Target, an integrase zinc-binding domain-containing protein from Sesamum latifolium (possibly a single domain of it): MGEPWFADFANFLAGKVIPSHLSYQQRKRFFSDIKYYLWDEPYLYKQCGNGMVRRCVSEEEIQSILGFCHDREVGGQHGGAKTAAKVLQCGFYWPSLFKDAHKVQQQFSRVGFTLDKPKDSP

Starting binder, a nanobody (VHH): DVQLQESGGGLVQAGGSLRLSCAASGSILSLALIGWWRQAPGKEREFVARISKRGSILLADSVKGRFTISIDSAENTLALQMNRLKPEDTAVYYCFAFRGQNYWGQGTQVTVSS

Structure prediction before any mutation:
């Protein structure tokens, strides 16, 4: 059972649990970053710079969302940037989304493809 | 569905003060966040201040020490007290809320003359 990348944020915002495994510098960064995260049960959201609030996505969902957004690009011109833009347009966020969108374009492999519909975003 | 209505905008001289209000449909305390953004002509909309459901306040660096954000739960309104206003604060100010999706008011104009 792996914890999602946002687990410390969600645990703190939902239950006031301060992560114990962070170094001093990591704790400073954590408390700086947490200002932009919002807990709205059952999901964690991030407030982005353009005013949009997007759902934080766990690693389990990333490949399904990337595949969904990649497959729905039309016009024949594809690219990691267009897939990433679609992910953002759908209201999803994770820290490496641009890197992951470009990697999907390079490797184009659908591991055990069962496309889960992304949960409704704000 | 959340409906937001701003009021209190206007013309004010530099160094002056202005207080904006935002009325929300339904309970303001049920929102994951409520706050203020602004947009000056020719610029992108920028964050000003917000309060989260848990009471956490965040202010943009450009307004810290000058602006105060608060909720009046009895009146079900959000307020932005703006002190020591500068011409750079001239913008349309939007009330913003989040609960499952983004909600925006229509905006109220704030003009700060030198």
């Amino acid at each position: 059972m792996g914890e999602p990348w946002f687990a410390d944020f969600a645990n703190f915002l939902a239950g006031k649990v301060i992560p114990s495994h962070l170094s001093y510098q990591q704790r400073k960064r954590f408390f700086s970053d947490i200002k932009y995260y919002l807990w709205d049960e059952p999901y964690l959201y991030k407030q982005c710079g353009n005013g949009m609030v997007r759902r934080c996505v766990s690693e389990e969902e990333i490949q399904s969302i990337l595949g969904f957004c990649h497959d729905r690009e039309v016009g024949g011109q594809h690219g990691g940037a267009k897939t990433a833009a679609k992910v953002l347009q759908c209201g999803f966020y994770w820290p490496s989304l641009f890197k992951d969108a470009h990697k999907v374009q390079q490797q184009f492999s659908r591991v055990g493809f069962t496309l889960d519909k992304p949960k409704d975003s704000p | 569905d959340v409906q937001l209505q701003e009021s209190g905008g206007g013309l004010v001289q530099a160094g002056g003060s202005l207080r904006l209000s935002c009325a929300a449909s339904g309970s303001i305390l049920s929102l994951a966040l409520i706050g203020w953004w602004r947009q000056a002509p020719g610029k992108e909309r920028e964050f000003v201040a917000r309060i989260s459901k848990r009471g956490s306040i965040l202010l943009a660096d450009s307004v810290k020490g000058r602006f105060t954000i608060s909720i009046d739960s009895a009146e079900n309104t959000l307020a932005l007290q703006m002190n020591r206003l500068k011409p750079e604060d001239t913008a349309v100010y939007y009330c913003f809320a989040f609960r499952g999706q983004n909600y925006w008011g229509q905006g109220t104009q704030v003009t700060v003359s030198s």

The site spanned target helix residues F12, L13 and I34 to Y36, strand residues Y37 to D40, Y45, Q47 and G51 to V53, and loop residue N50. Numbering runs sequentially along each chain, without an antibody scheme. Every structure and binding effect described here was computed, and none was measured.

In the starting nanobody, A32 and L33 of CDR1 lay against target D40 and L38, and framework W37 against target N50 and G51. From CDR2, R50 and R54 hydrogen-bonded to the target backbone at K35 and L13, while L58 rested on target Y36. From CDR3, F96 and F98 met target V53, F98 also reached target Y45, and the G100 backbone bonded to target D40.

## Step 1: L33M

Binder L33, in CDR1, sat against target L38. Changing it to methionine was expected to enhance affinity, and L33M became the running best. M33 kept the same partner, so its longer, more flexible side chain may simply have fitted this hydrophobic spot better.

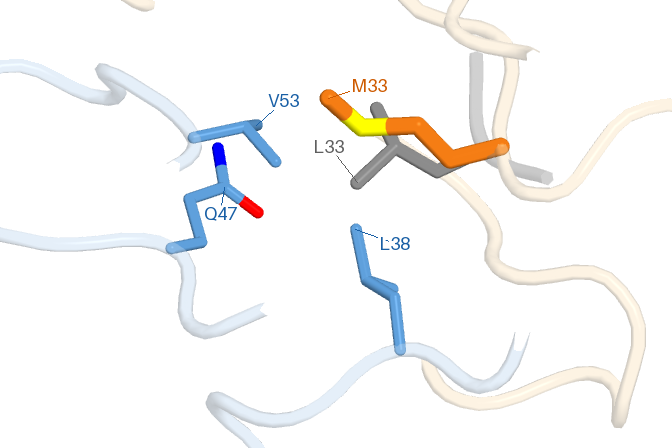
L33M beside target L38, Q47 and V53, with the old side chain in gray, the new one in orange and target residues in blue. Only one of the repeated predictions is pictured each time, with dashes for its possible hydrogen bonds; only those that persist from model to model count as bonds in the text.

## Step 2: L58E

This mutation put an acid in place of binder L58, the CDR2 residue resting on target Y36. Expected affinity stayed about the same, so the running best kept its leucine. E58 lay against target K35 instead. Elsewhere, binder W37, F98 and N102 gained contacts with target Q47, L38 and V53 respectively, while binder R54 lost its bond to the target L13 backbone. These changes may have roughly cancelled.

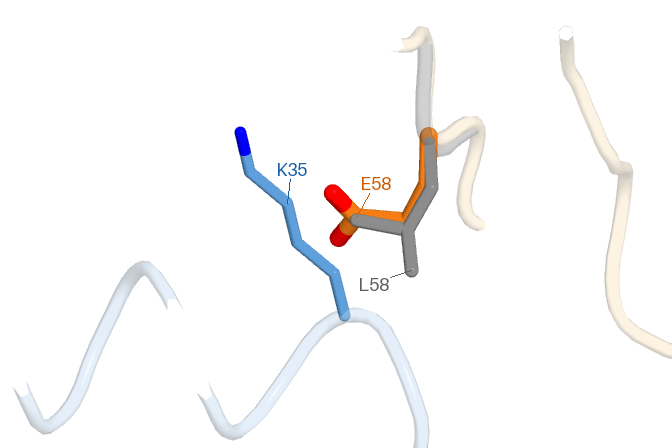
L58E near target K35, with the old binder laid onto the new pose.

## Step 3: N102D

Binder N102, in CDR3, had no lasting contact with the target. Aspartate here was expected to enhance affinity, and N102D joined L33M in the running best. D102 had no steady partner either, and binder R54 lost its hydrogen bond to the target L13 backbone, so the contacts did not explain the gain.

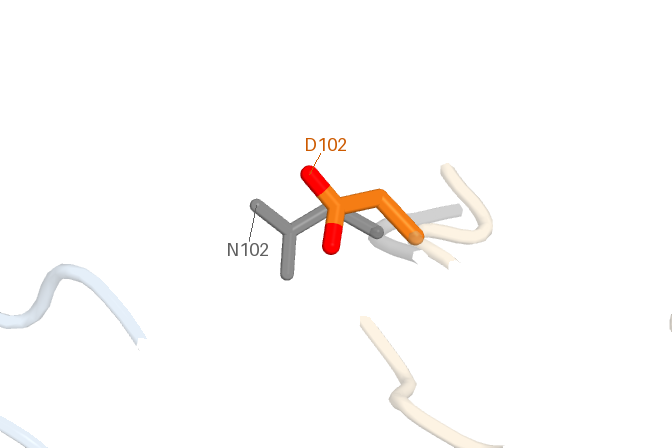
N102D, with no target residue close enough to be drawn.

## Step 4: S56G

In CDR2, binder S56 only grazed target K35. Removing its side chain was expected to reduce affinity, and the mutation was dropped. G56 made no steady contact. The light touch may have been worth something, or glycine may have loosened the loop.

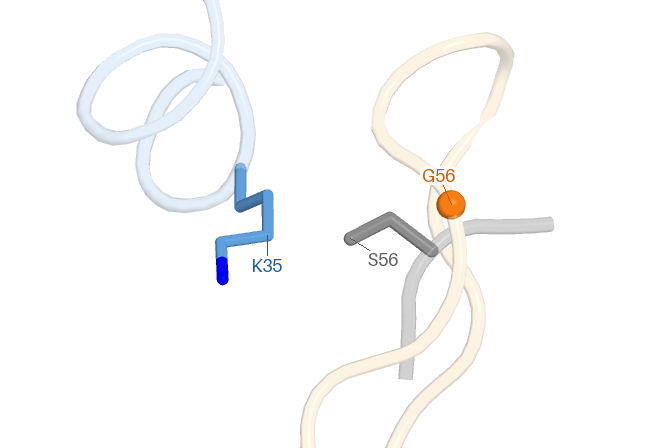
S56G next to target K35.

## Step 5: R99Y

Binder R99, in CDR3, lay at the edge of contact with target D40. With tyrosine in its place, the expected affinity fell, and R99 stayed. Y99 was just as marginally in touch with that aspartate, although binder R54 regained its bond to the target L13 backbone. Losing a positive charge near an acid was a plausible cause.

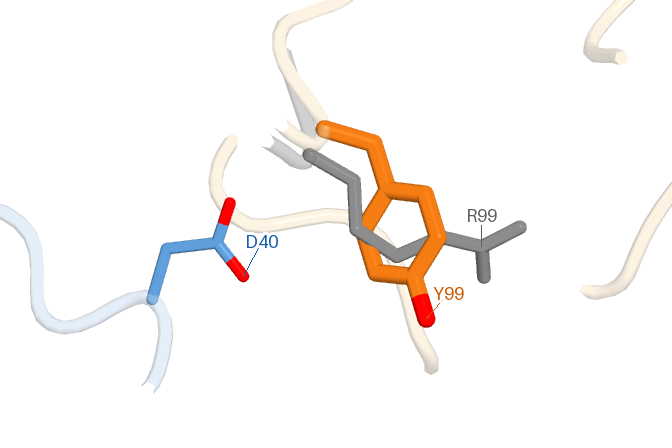
R99Y next to target D40.

## Step 6: R50Y

Binder R50, in CDR2, hydrogen-bonded to the target K35 backbone and to target Q47 in the running best. R50Y was expected to reduce affinity sharply and was discarded. The variant could not be placed on the target with confidence. A rigid ring probably could not reproduce the reach and hydrogen bonding of arginine.

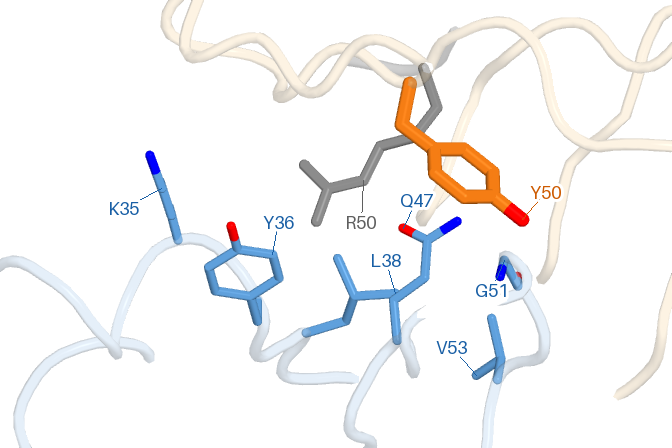
R50Y among target K35, Y36, L38, Q47, G51 and V53, with the variant laid onto the earlier design's pose.

## Step 7: R50T+R99E

Two binder arginines changed together: R50, bonded to target K35 and Q47, and R99, which brushed target D40. A large drop in affinity was expected, and neither mutation was kept. No reliable binding arrangement emerged. Threonine was probably too short for the bonds of R50, and glutamate may have been repelled by target D40, but the two effects could not be separated.

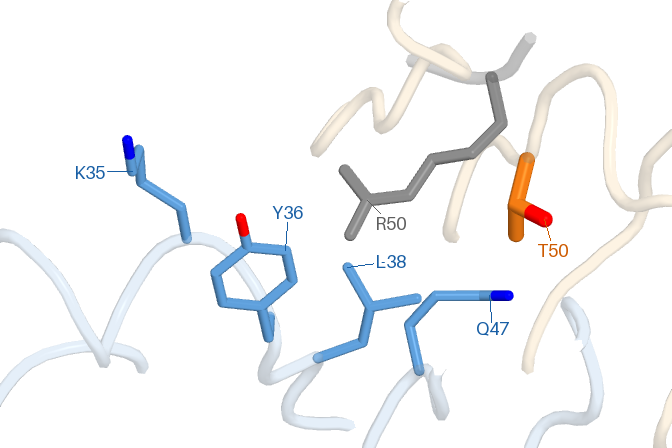
R50T with target K35, Y36, L38 and Q47.

## Step 8: G100Y

Binder G100, in CDR3, used its backbone to hydrogen-bond to target D40. Adding a tyrosine side chain left expected affinity essentially unchanged, and glycine was retained. Y100 preserved that bond, lay against target D40, E41 and Y43, and bonded to the target E41 backbone. The bond from binder R54 to target L13 also returned. There was evidently room for a ring, but the extra contacts brought no predicted benefit.

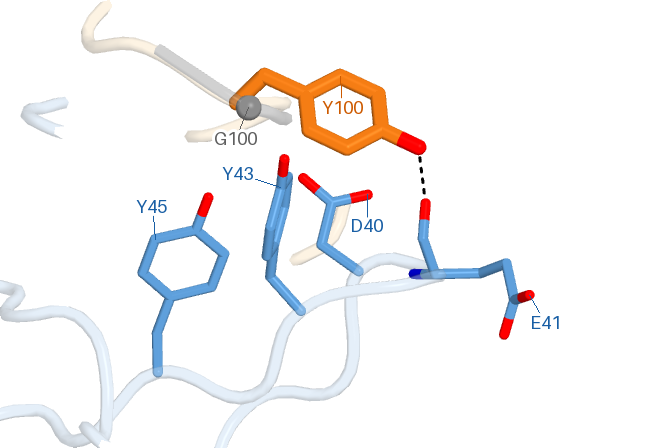
G100Y with target D40, E41, Y43 and Y45.

## Step 9: S52L+R54N

Both mutations fell in CDR2. Binder S52 skimmed target L38, while binder R54 lay against target F12, L13 and the like-charged K16. The pair was expected to have little effect on affinity and was not carried forward.

L52 settled against target L38, but N54 kept only a faint contact with target L13. Binder M33 picked up target Q47 and V53, and framework F47 lost target G51. New hydrophobic contact and relief from charge repulsion may have been offset by the contacts given up.

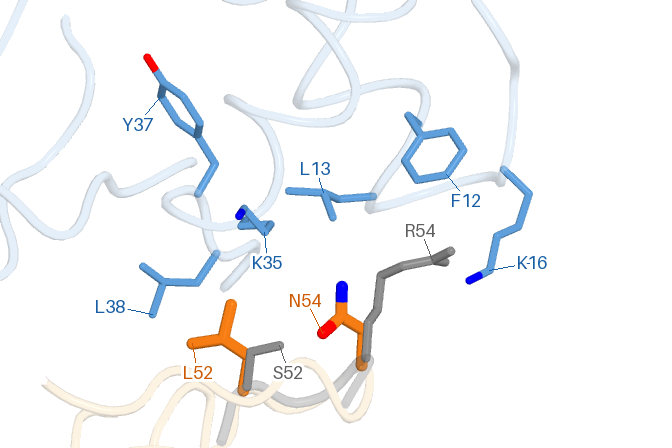
S52L+R54N with target F12, L13, K16, K35, Y37 and L38.

## Step 10: F98A+G100P

In CDR3, binder F98 covered target Y45 and V53, and the binder G100 backbone bonded to target D40. Mutating both was expected to reduce affinity greatly, so the running best stood. The prediction gave no trustworthy complex. Alanine removed an aromatic contact, while proline lacks a backbone NH and constrains the loop; either could have been responsible.

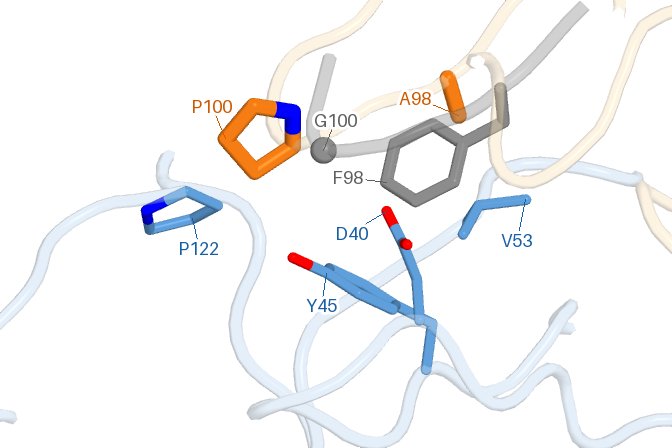
F98A+G100P with target D40, Y45, V53 and P122.

## Step 11: R50W

Tryptophan replaced binder R50, the hydrogen-bonding partner of target Q47 and the K35 backbone. Expected affinity fell steeply, and the mutation was rejected. As with tyrosine, the binder's position on the target became uncertain. This suggested that bulk was no substitute for a long, flexible, charged hydrogen-bond donor.

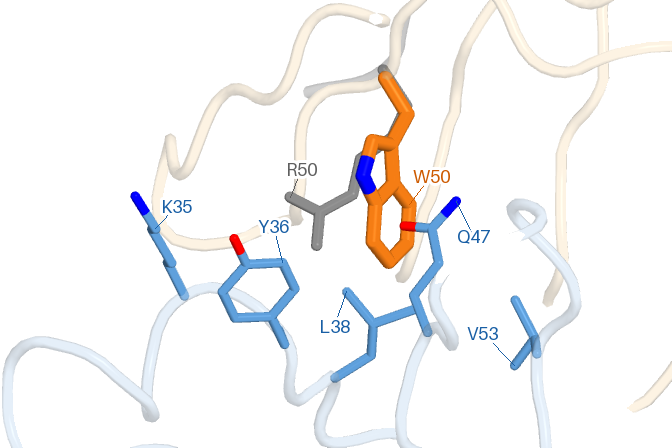
R50W among target K35, Y36, L38, Q47 and V53, with the variant laid onto the earlier design's pose.

## Step 12: R99L

Binder R99, only lightly in touch with target D40, became leucine. This was expected to reduce affinity and was set aside. L99 remained at the fringe of that aspartate, and binder R54 recovered its bond to the target L13 backbone. With an aromatic and an aliphatic replacement faring alike, the missing positive charge was the simplest explanation.

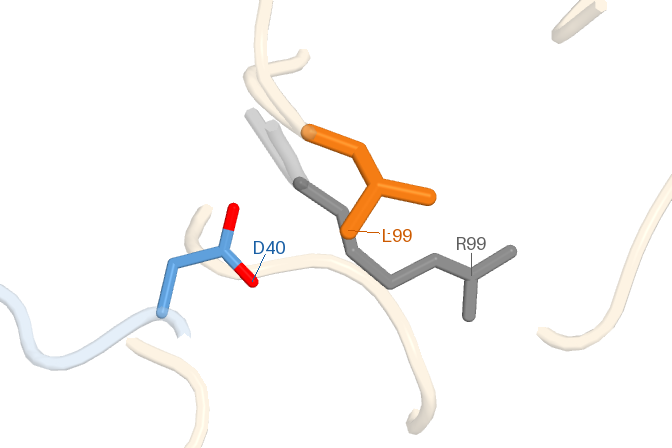
R99L next to target D40.

## Step 13: R50Y+R54Y

Tyrosines replaced binder R50, which bonded to target K35 and Q47, and binder R54, which lay along target F12, L13 and K16. The combination was expected to reduce affinity severely and was not kept. It yielded no dependable pose. R50Y had done the same alone, so the step showed only that R54Y did not rescue it.

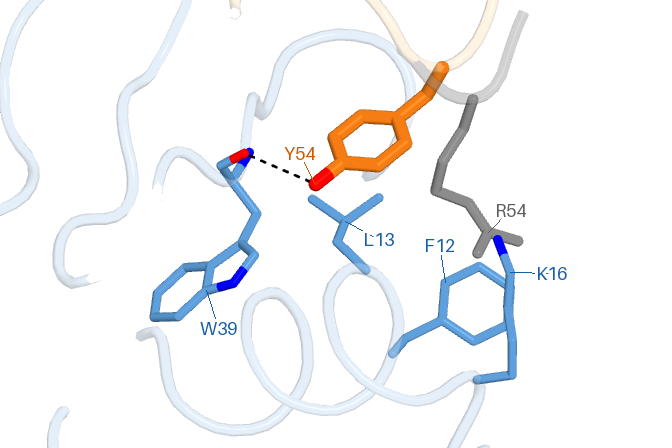
R54Y with target F12, L13, K16 and W39.

## Step 14: S56F

Binder S56, with its glancing contact to target K35, was changed to phenylalanine. An enhancement in affinity was expected, and the running best became L33M+S56F+N102D.

F56 nestled against target F12, I34 and K35, while binder R54 hydrogen-bonded to the target backbone at L13 and A14. The ring probably covered a hydrophobic patch on the helices that serine was too small to reach. That reading also fitted the predicted loss with glycine.

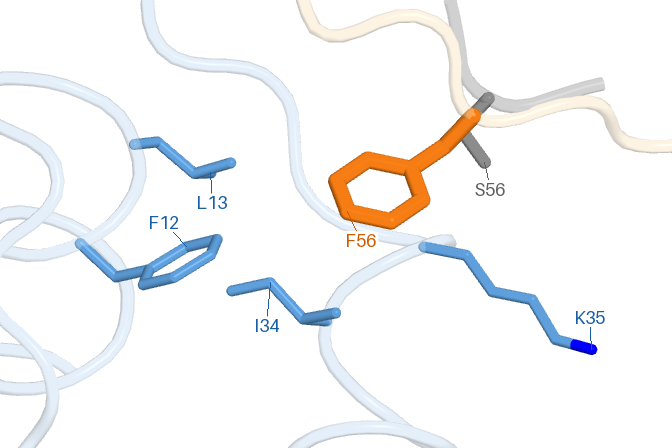
S56F with target F12, L13, I34 and K35.

## Step 15: K53R

Binder K53, in CDR2, had no persistent target partner. Arginine was expected to leave affinity much as it was, and the running best did not change. R53 nevertheless hydrogen-bonded to the target W39 backbone and formed a salt bridge with target D40, and binder F56 gained target L13. The new polar bonds may have only repaid the cost of displacing water and fixing a flexible side chain.

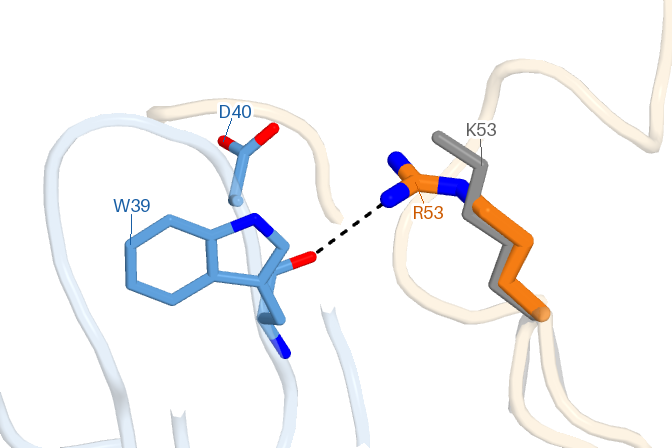
K53R with target W39 and D40.

## Step 16: M33N

Binder M33, in CDR1, rested on target L38. Asparagine there was expected to reduce affinity by a wide margin, so methionine stayed. The variant had no convincing placement on the target. Since both leucine and methionine had supported a pose, a short polar amide was probably a poor match for this hydrophobic contact.

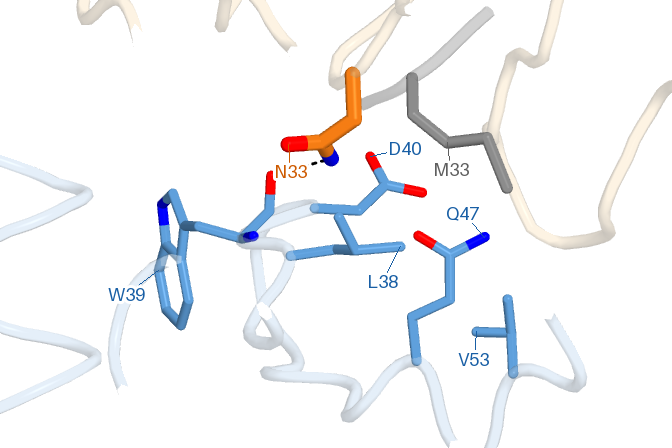
M33N with target L38, W39, D40, Q47 and V53.

## Step 17: K53R+R54N

Binder K53 lacked a steady contact. Binder R54 bonded to the target L13 and A14 backbone and lay against target L13 and K16, close to the lysine's positive charge. Together the mutations were expected to enhance affinity, and both entered the running best.

R53 bonded to the target W39 backbone, this time without the salt bridge. N54 gave up target A14 and K16 but kept the bond and contact with target L13, which binder F56 now touched too. Because K53R alone had made little difference on the same background, the gain probably depended on R54N, perhaps through removing repulsion from target K16. R54N was never tried alone and had brought no gain alongside S52L, so it may have needed R53 or F56.

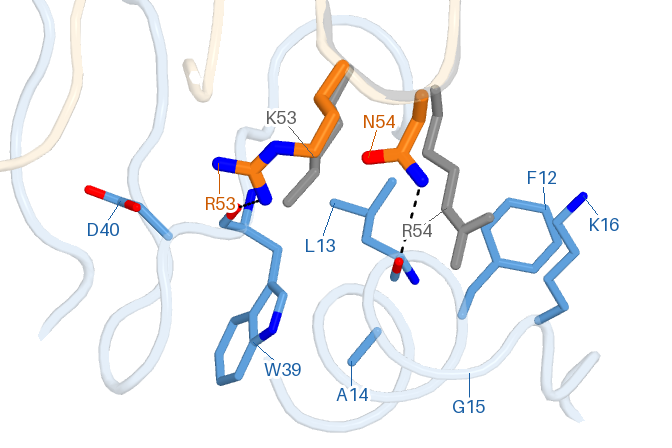
K53R+R54N with target F12, L13, A14, G15, K16, W39 and D40.

## Step 18: R50K+N54D

Binder R50 bonded to the target K35 backbone and to target Q47, and binder N54 bonded to and lay against target L13. This pair was expected to reduce affinity substantially and was not adopted.

K50 kept the backbone bond but merely touched target Q47. D54 still contacted target L13 and formed a salt bridge with target K16, but lost its backbone bond. Lysine has fewer hydrogen-bond donors than arginine, and the aspartate side chain has none, so either mutation or both may have caused the drop.

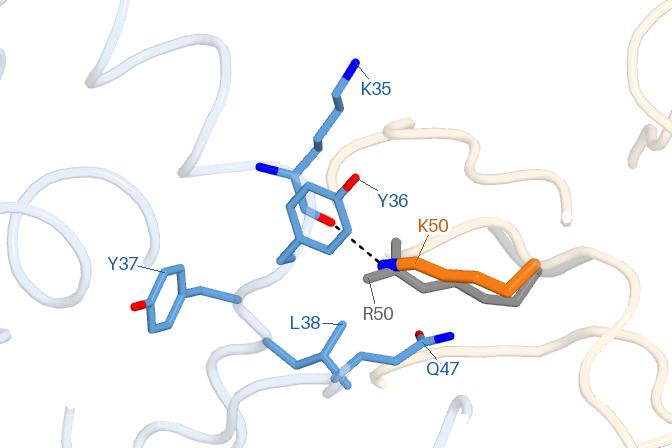
R50K with target K35, Y36, Y37, L38 and Q47.

## The resulting design

The best design overall came from step 17 and carried L33M+K53R+R54N+S56F+N102D. It was expected to have far higher affinity than the starting nanobody, although its modelled interface was only moderately confident.

Final sequence: DVQLQESGGGLVQAGGSLRLSCAASGSILSLAMIGWWRQAPGKEREFVARISRNGFILLADSVKGRFTISIDSAENTLALQMNRLKPEDTAVYYCFAFRGQDYWGQGTQVTVSS

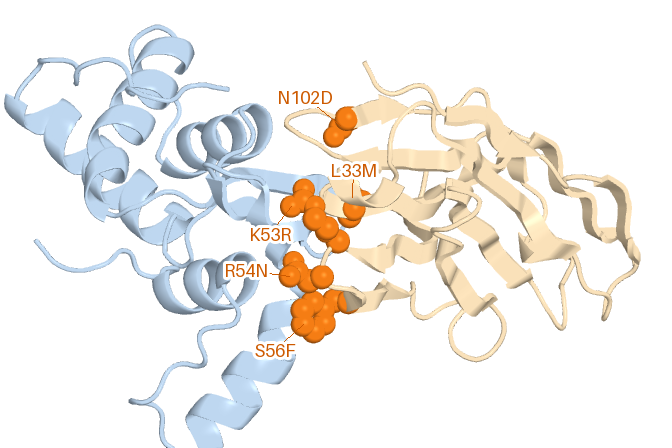
The whole final complex, with the target in pale blue, the binder in pale orange and side chains that differ from the start as orange spheres.

## What the predictions favored

At binder position 50, the predictions favored arginine, bonded to target Q47 and the K35 backbone. Every variant without it fared far worse, though only the aromatic replacements were tested alone. They also favored hydrophobic side chains on two patches: methionine at binder 33 against target L38, and phenylalanine at binder 56 against target F12, L13, I34 and K35. Binder F98 on target Y45 and V53, and the backbone bond from binder position 100 to target D40, completed the core, although their importance was only tested jointly.

Around that core, the predictions preferred neutral N54 near target L13 and K16 when accompanied by R53 and F56. They also favored binder R99 near target D40 and, for no reason visible in the contacts, binder D102. Binder positions 58 and 100 tolerated glutamate and tyrosine respectively.

The changes to avoid were rings at binder 50, a short polar residue at 33, glycine at 56, uncharged hydrophobic residues at 99, and the pairs R50T+R99E, F98A+G100P and R50K+N54D. Extra contacts, even salt bridges, did not by themselves signal higher predicted affinity.